# A helical minibinder for phosphoheptose isomerase

The binder covered a mostly helical surface of bacterial phosphoheptose isomerase, where a hydrophobic patch lay among polar and charged side chains. Two helices of the 77-residue binder formed the contact.

Target sequence: MKKTYCFDIDGVVCSNTEGEYQNAIPDNSVILKINKLYHEGHKIILFTARGSVTGIDWKEITKKQMHDWQVNYHELLFGKPFADIYIDDKAINSLDWIKEN

Starting binder: GKKKGKKLSKKERKEEAAKDLKRLIKQTLEMIAFMEREAYKALEAGDYAEAELIFIIIREYREGRLKRLIETLKELQ

Folding the sequences together gives this model.
Amino acid sequence: MKKTYCFDIDGVVCSNTEGEYQNAIPDNSVILKINKLYHEGHKIILFTARGSVTGIDWKEITKKQMHDWQVNYHELLFGKPFADIYIDDKAINSLDWIKEN
Amino acid sequence: GKKKGKKLSKKERKEEAAKDLKRLIKQTLEMIAFMEREAYKALEAGDYAEAELIFIIIREYREGRLKRLIETLKELQ
Repeated sequence: MKKTYCFDIDGVVCSNTEGEYQNAIPDNSVILKINKLYHEGHKIILFTARGSVTGIDWKEITKKQMHDWQVNYHELLFGKPFADIYIDDKAINSLDWIKEN
Repeated sequence: GKKKGKKLSKKERKEEAAKDLKRLIKQTLEMIAFMEREAYKALEAGDYAEAELIFIIIREYREGRLKRLIETLKELQ
């Protein structure tokens, strides 16, 4: 059954750098799992809080990183509110998700 | 007065670009190697559909990203 997956970037697709995004290290296991979902026909959305607090435009750097790491996605969205904790009935912690086969 | 000498020559700019391309090539090869190991795990577990899917993705990295990076590096040199 085709689904839509919405992934954060920092701390999920790559390391969390606390705003030094050019230093992010890609997470190969997460990226492989995303790319498998993409090839299986699922819709992949990347949704990031980058720039939400500072107002800095990170679109070009972020697009370049996703292309450099060959992350397959349909949409890259900015404007995610920064929060210490996200509560949602459809959310799963990325660390638990990566343990799933 | 900008005695720092920050202005790179055309040759030096090419050398810095080549370094960046080699770094990206290394990154791409590391990802491919990781995926090859994951495909082996799938084969050992008898999950042949999973292994086939991973091999498709490996081909995209090799024929897409890696090939373009190598071609760009060759043109720069």

All structures and outcomes here were computed, and none was tested experimentally. Each round mutated the template, meaning the best binder so far, and was compared with it.

## Round 1: p.Gln27Lys + p.Glu60Tyr + p.Arg65Glu

Gln27 grazed the target's Pro26 and Trp69, Glu60 hydrogen-bonded to its His39 and Gln70, and Arg65 salt-bridged its Asp68. The variant came out far behind in the prediction. No reliable pose emerged, possibly because Glu65 put a negative charge beside the target's aspartate.

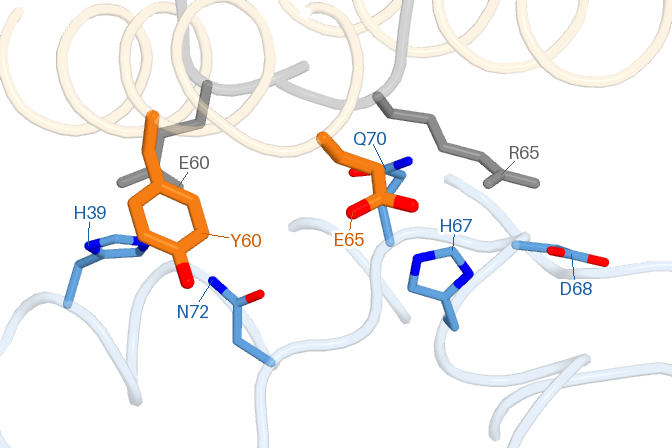
Binder p.Arg65Glu + p.Glu60Tyr near target His39, His67, Asp68 and Gln70, with old side chains gray, new ones orange and target residues blue. These views use one predicted model apiece and draw its polar contacts as dashes; a bond that most other predictions lack is treated as absent in the text.

## Round 2: p.Asp20Glu + p.Leu53Ile + p.Tyr61Ser

Asp20 had no lasting contact, Leu53 lay against target Lys36, His39 and Glu40, and Tyr61 hydrogen-bonded to target Asn35, Trp69 and Gln70. Superior by the score, this design became the template. Glu20 formed a salt bridge with target Lys64, despite lying near Asp68, so its extra length may have helped. Ile53 lost the histidine contact, and Ser61 bonded only to the glutamine.

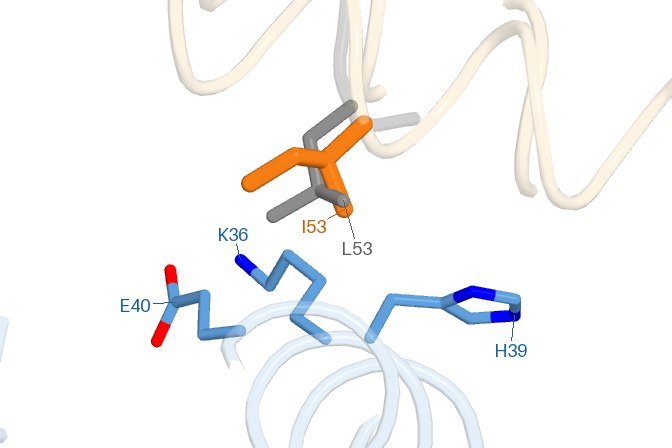
Binder p.Leu53Ile beside target Lys36, His39 and Glu40.

## Round 3: p.Glu38Lys + p.Ile57Val

Glu38 rested on target Leu32, and Ile57 on target Asn35, Lys36 and His39. The pair was far inferior by the score. Lys38 kept its contact, but the shorter Val57 missed the histidine, and binder Arg65 lost its salt bridge. Looser packing or the charge reversal could have been responsible.

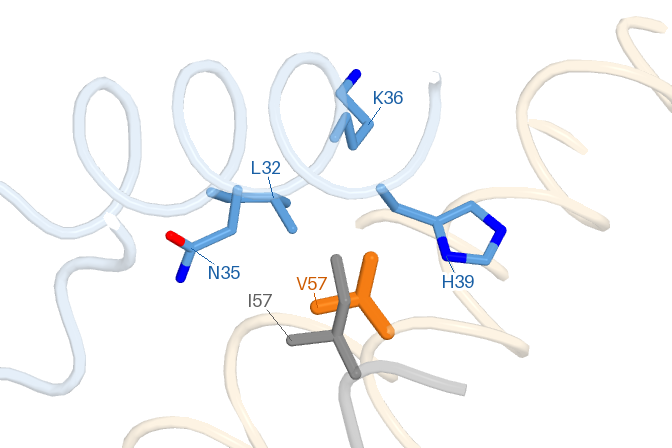
Binder p.Ile57Val beside target Leu32, Asn35, Lys36 and His39.

## Round 4: p.Glu20Asp + p.Glu50Arg + p.Ile56Leu

Glu20 and Glu50 paired with target Lys64 and Lys36 respectively, while Ile56 brushed target His39. The prediction put this variant far behind. Asp20 and Leu56 held no contacts, and Arg50 lay against the lysine, positive beside positive. Losing both salt bridges probably hurt.

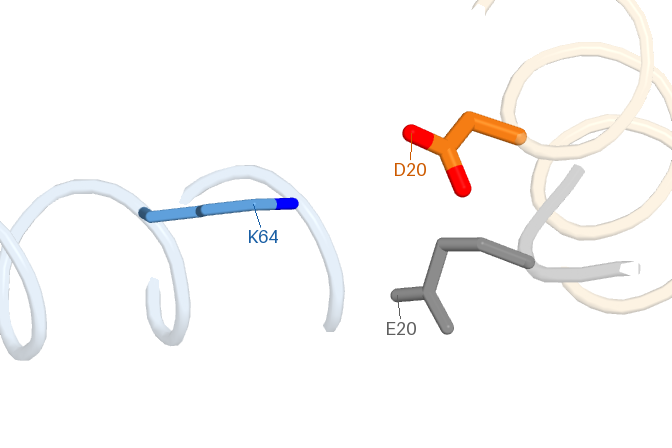
Binder p.Glu20Asp near target Lys64.

## Round 5: p.Phe34Gln + p.Glu50Trp + p.Arg65Asn

Phe34 covered target Asn28, Ser29 and Leu32, Glu50 paired with target Lys36, and Arg65 engaged target His67, Asp68 and Gln70. By the score, the result was much inferior. Gln34 reached only the asparagine, Trp50 lay on the leucine and lysine, and Asn65 scarcely met its neighbours. The tryptophan's bulk apparently could not offset lost charge pairs and aromatic cover.

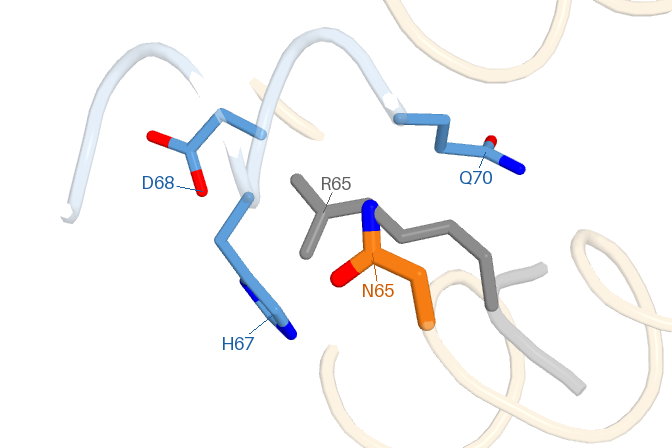
Binder p.Arg65Asn beside target His67, Asp68 and Gln70.

## Round 6: p.Leu24Ile + p.Gln27Met + p.Glu50Asp

Leu24 touched target Asp68, Gln27 skimmed target Pro26, Asp68 and Trp69, and Glu50 salt-bridged target Lys36. This combination came out ahead in the prediction and became the template. Ile24 and Asp50 preserved their contacts, while Met27 settled against the aspartate and tryptophan. That flexible, nonpolar side chain plausibly supplied the gain, even as binder Arg65 lost its salt bridge.

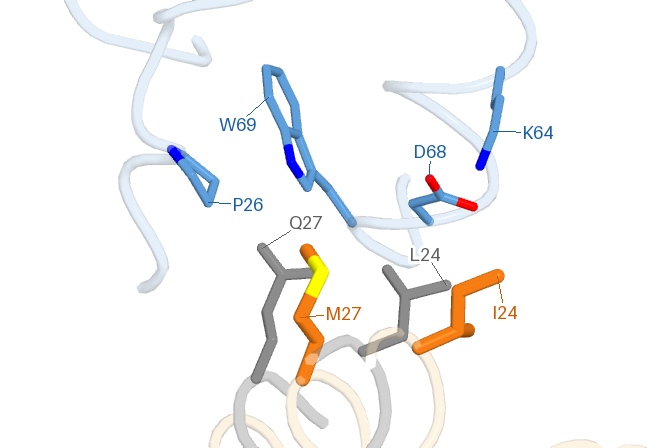
Binder p.Gln27Met + p.Leu24Ile near target Pro26, Lys64, Asp68 and Trp69.

## Round 7: p.Ile24Leu + p.Arg65His

Ile24 lay against target Asp68, while Arg65 touched target Gln70 and hydrogen-bonded to the backbone of His67 and Asp68. The variant was superior by the score, and both mutations were carried forward. Leu24 retained its contact, His65 nestled against target His67 and Gln70, and binder Met31 reached target Trp69. A compact ring may have fitted this edge well, though its effect was not isolated.

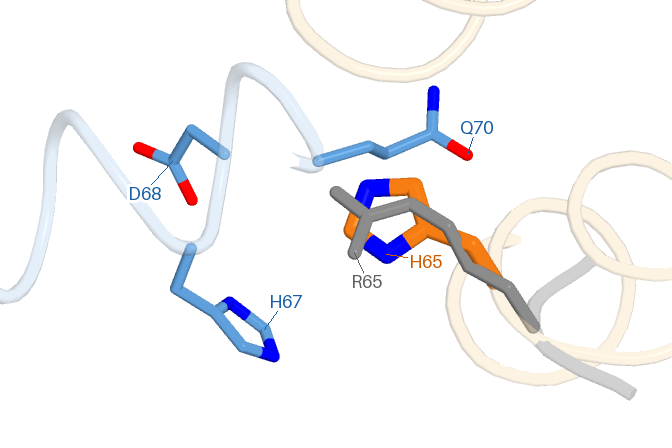
Binder p.Arg65His beside target His67, Asp68 and Gln70.

## Round 8: p.Leu24Phe + p.Ile53Glu + p.Ile57Val

Leu24 contacted target Asp68, Ile53 target Lys36 and Glu40, and Ile57 target Asn35 and Lys36. The design fell far behind in the prediction. Its placement was uncertain, but an acid near the target's Glu40 and reduced nonpolar packing were plausible causes.

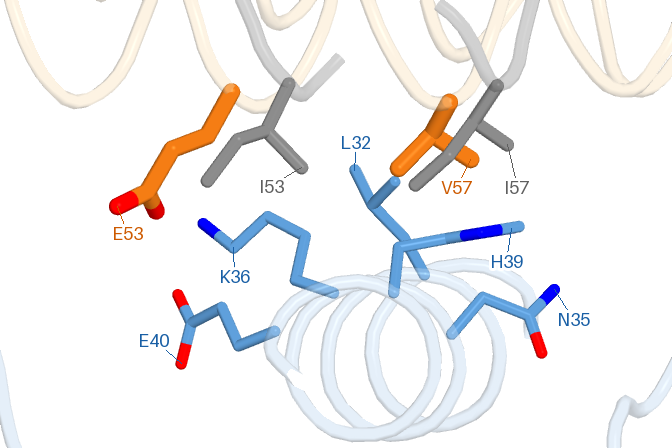
Binder p.Ile57Val + p.Ile53Glu near target Asn35, Lys36, His39 and Glu40.

## Round 9: p.Glu38Tyr + p.Asp50Asn + p.Ile57Leu

Glu38 touched target Leu32, Asp50 paired with target Lys36, and Ile57 sat on target Asn35 and Lys36. This set proved inferior by the score. Tyr38 stayed on the leucine, neutral Asn50 only hydrogen-bonded to the lysine, and Leu57 traded the lysine for target His39. A weaker hold on target Lys36 was the likely cost.

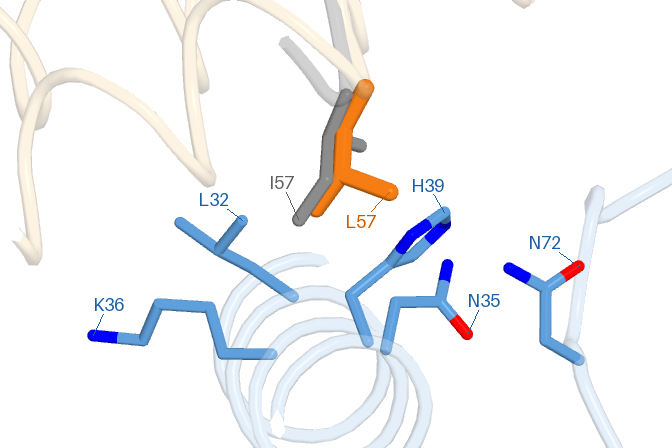
Binder p.Ile57Leu beside target Leu32, Asn35, Lys36 and His39.

## Round 10: p.Thr28His + p.Ile53Asn + p.Ile54Lys

Thr28 hardly reached target Gln70, while Ile53 and Ile54 together covered target Leu32, Lys36 and Glu40. The variant came out far behind in the prediction. It had no dependable pose, perhaps because polar side chains replaced nonpolar packing and brought a positive charge toward the target's lysine.

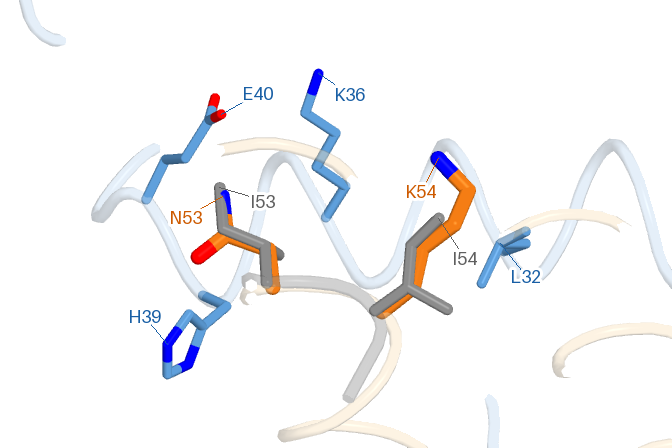
Binder p.Ile53Asn + p.Ile54Lys near target Leu32, Lys36 and Glu40.

## Round 11: p.Glu20Trp + p.Leu24His + p.Phe34Gln

Glu20 paired with target Lys64, Leu24 touched target Asp68, and Phe34 spanned target Asn28, Ser29 and Leu32. The prediction placed the variant behind the template. Trp20 and His24 both leaned on the aspartate, and Gln34 hydrogen-bonded to the serine. These contacts seemingly did not replace the salt bridge and the ring over the leucine.

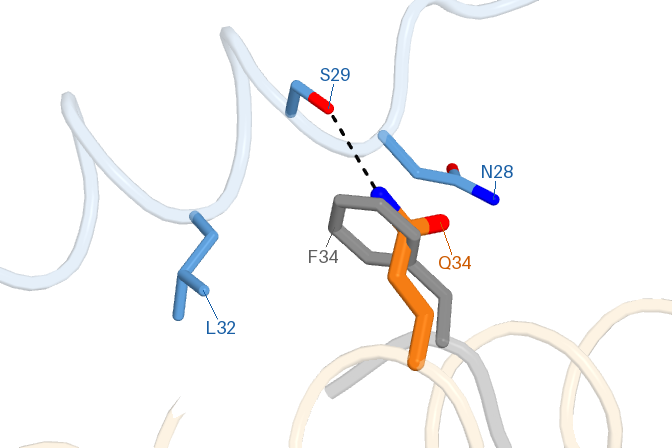
Binder p.Phe34Gln beside target Asn28, Ser29 and Leu32.

## Round 12: p.Phe34Tyr + p.Asp50Glu

Phe34 lay across target Asn28, Ser29 and Leu32, and Asp50 salt-bridged target Lys36. The design was about level by the score, so the template stayed. Tyr34 and Glu50 reproduced those contacts, suggesting that ring and charge mattered more than exact identity.

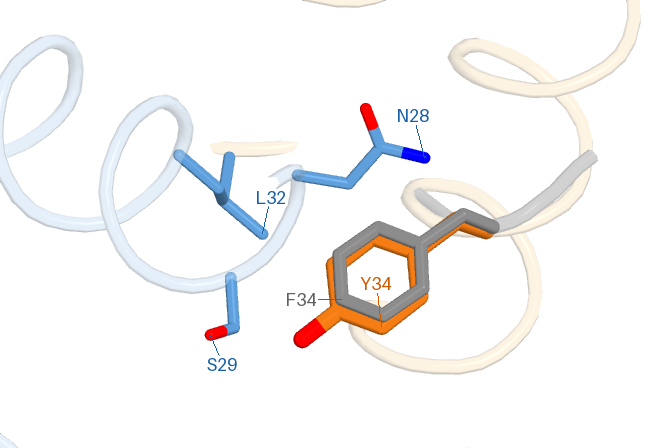
Binder p.Phe34Tyr beside target Asn28, Ser29 and Leu32.

## Round 13: p.Asp50Glu + p.Ile56Thr + p.Ile57Glu

Asp50 paired with target Lys36, Ile56 grazed target His39, and Ile57 rested on target Asn35 and Lys36. The variant came out behind in the prediction. Glu50 kept the salt bridge, Thr56 made no stable contact, and Glu57 hydrogen-bonded to the asparagine and histidine but left the lysine. Partly burying an acid may have cost more than those bonds returned.

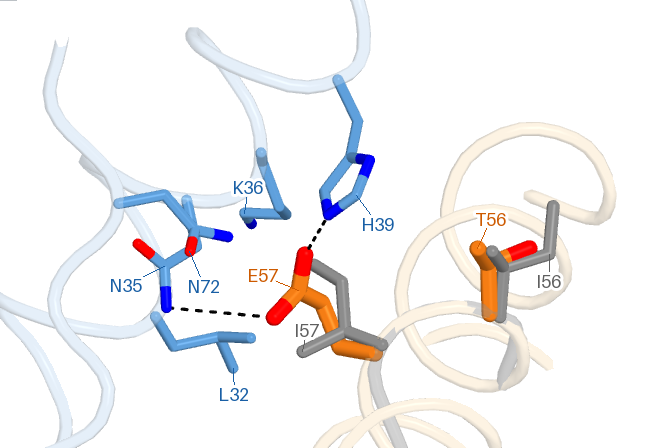
Binder p.Ile57Glu + p.Ile56Thr near target Leu32, Asn35, Lys36 and His39.

## Round 14: p.Ile56Thr + p.Ile57Trp

Ile56 brushed target His39, and Ile57 contacted target Asn35 and Lys36. These mutations were greatly inferior by the score. Thr56 held no contact, while Trp57 spread over target Leu32, Asn35, Lys36 and His39. Binder Ile53 lost its packing, suggesting that the large ring pushed the helix away.

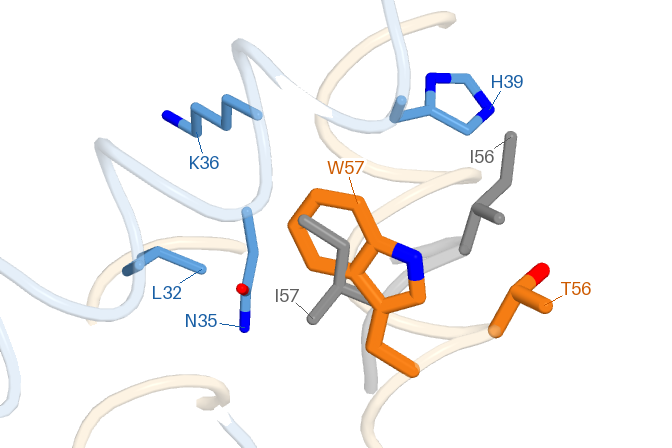
Binder p.Ile57Trp + p.Ile56Thr near target Leu32, Asn35, Lys36 and His39.

## Round 15: p.Glu20Gln + p.Leu24Met + p.Ser61Leu

Glu20 salt-bridged target Lys64, Leu24 touched target Asp68, and Ser61 hydrogen-bonded to target Gln70. The result was inferior by the score. Gln20 lost contact, Met24 stayed on the aspartate, and Leu61 merely lay against the glutamine. Removing those polar links probably contributed.

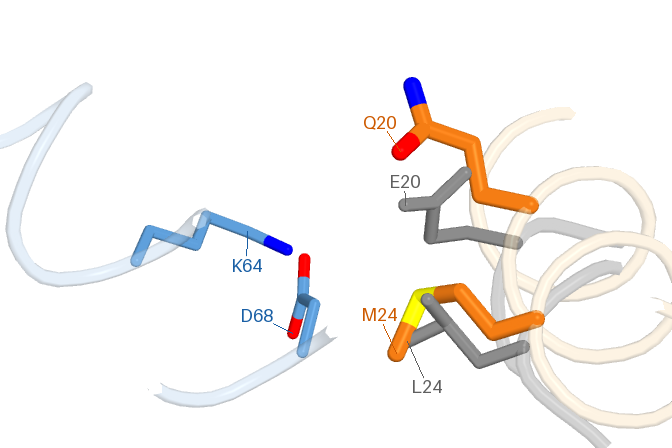
Binder p.Leu24Met + p.Glu20Gln near target Lys64 and Asp68.

## Round 16: p.Met31Asn + p.Ile58Thr

Met31 rested on target Trp69, and Ile58 had no regular partner. The prediction showed a near tie, leaving the template unchanged. Asn31 touched target Asn28 instead, and Thr58 remained uninvolved, so neither original side chain appeared essential.

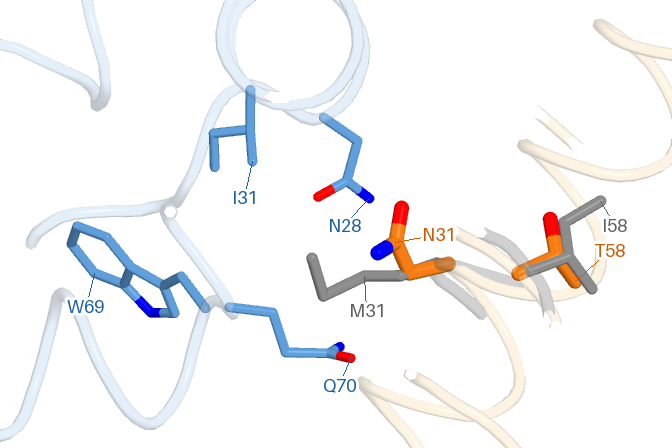
Binder p.Met31Asn + p.Ile58Thr near target Asn28, Ile31, Trp69 and Gln70.

## Round 17: p.Phe34Leu + p.Ile56Thr + p.Ile57Arg

Phe34 covered target Asn28, Ser29 and Leu32, Ile56 skimmed target His39, and Ile57 lay on target Asn35 and Lys36. The variant finished far behind in the prediction. No trustworthy pose resulted, perhaps owing to the lost ring or to an arginine beside the target's lysine.

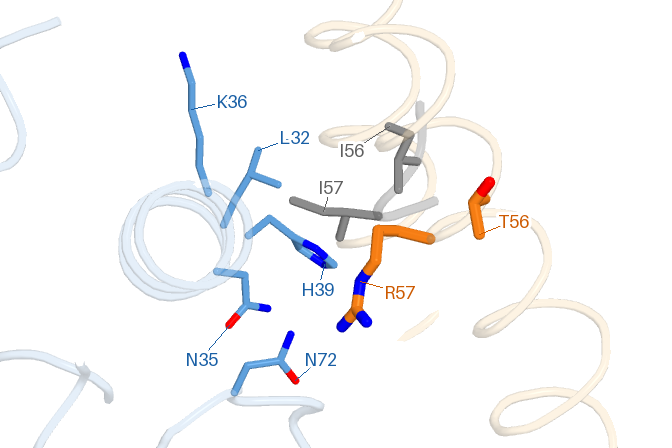
Binder p.Ile57Arg + p.Ile56Thr near target Asn35, Lys36 and His39.

## The resulting binder

The best design came from round 7. It was far superior to the start by the score, with a confidently predicted interface, and carried p.Asp20Glu + p.Gln27Met + p.Glu50Asp + p.Leu53Ile + p.Tyr61Ser + p.Arg65His.

Final binder: GKKKGKKLSKKERKEEAAKELKRLIKMTLEMIAFMEREAYKALEAGDYADAEIIFIIIRESREGHLKRLIETLKELQ

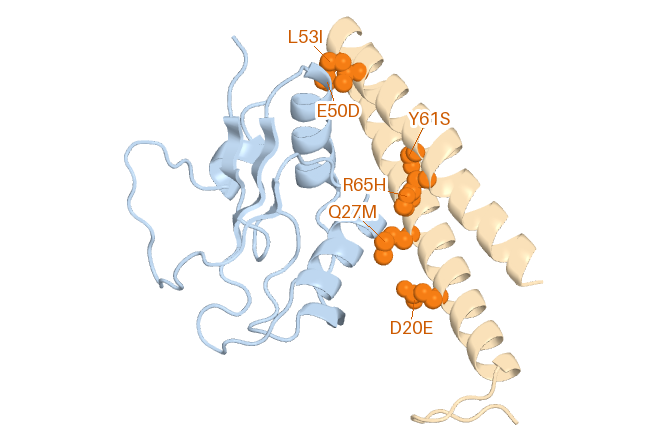
The final complex, with the target pale blue, the binder pale orange and side chains changed from the start as orange spheres.

## What the target wanted

Mutations always came in groups, so preferences at single positions remained inferences. The predictions favored nonpolar cover over target Leu32 and the stem of Lys36, from binder Met35, Ile53, Ile54, Ile57 and an aromatic ring, Phe or Tyr, at 34. Every variant replacing Ile57 fell behind, whether the substitute was smaller, larger, differently branched or charged.

They also favored acids facing the target's lysines: binder Glu20 for Lys64, and Asp or Glu at 50 for Lys36. Binder Leu24 and Met27 suited target Asp68 and Trp69, while Ser61 and His65 suited the edge at target Gln70. Binder positions 31 and 58 seemed tolerant.

The changes to avoid were removing either acid, placing positive charge near target Lys36, and making binder positions 53, 54 or 57 polar. Extra contacts from a bulky side chain did not by themselves improve predicted binding.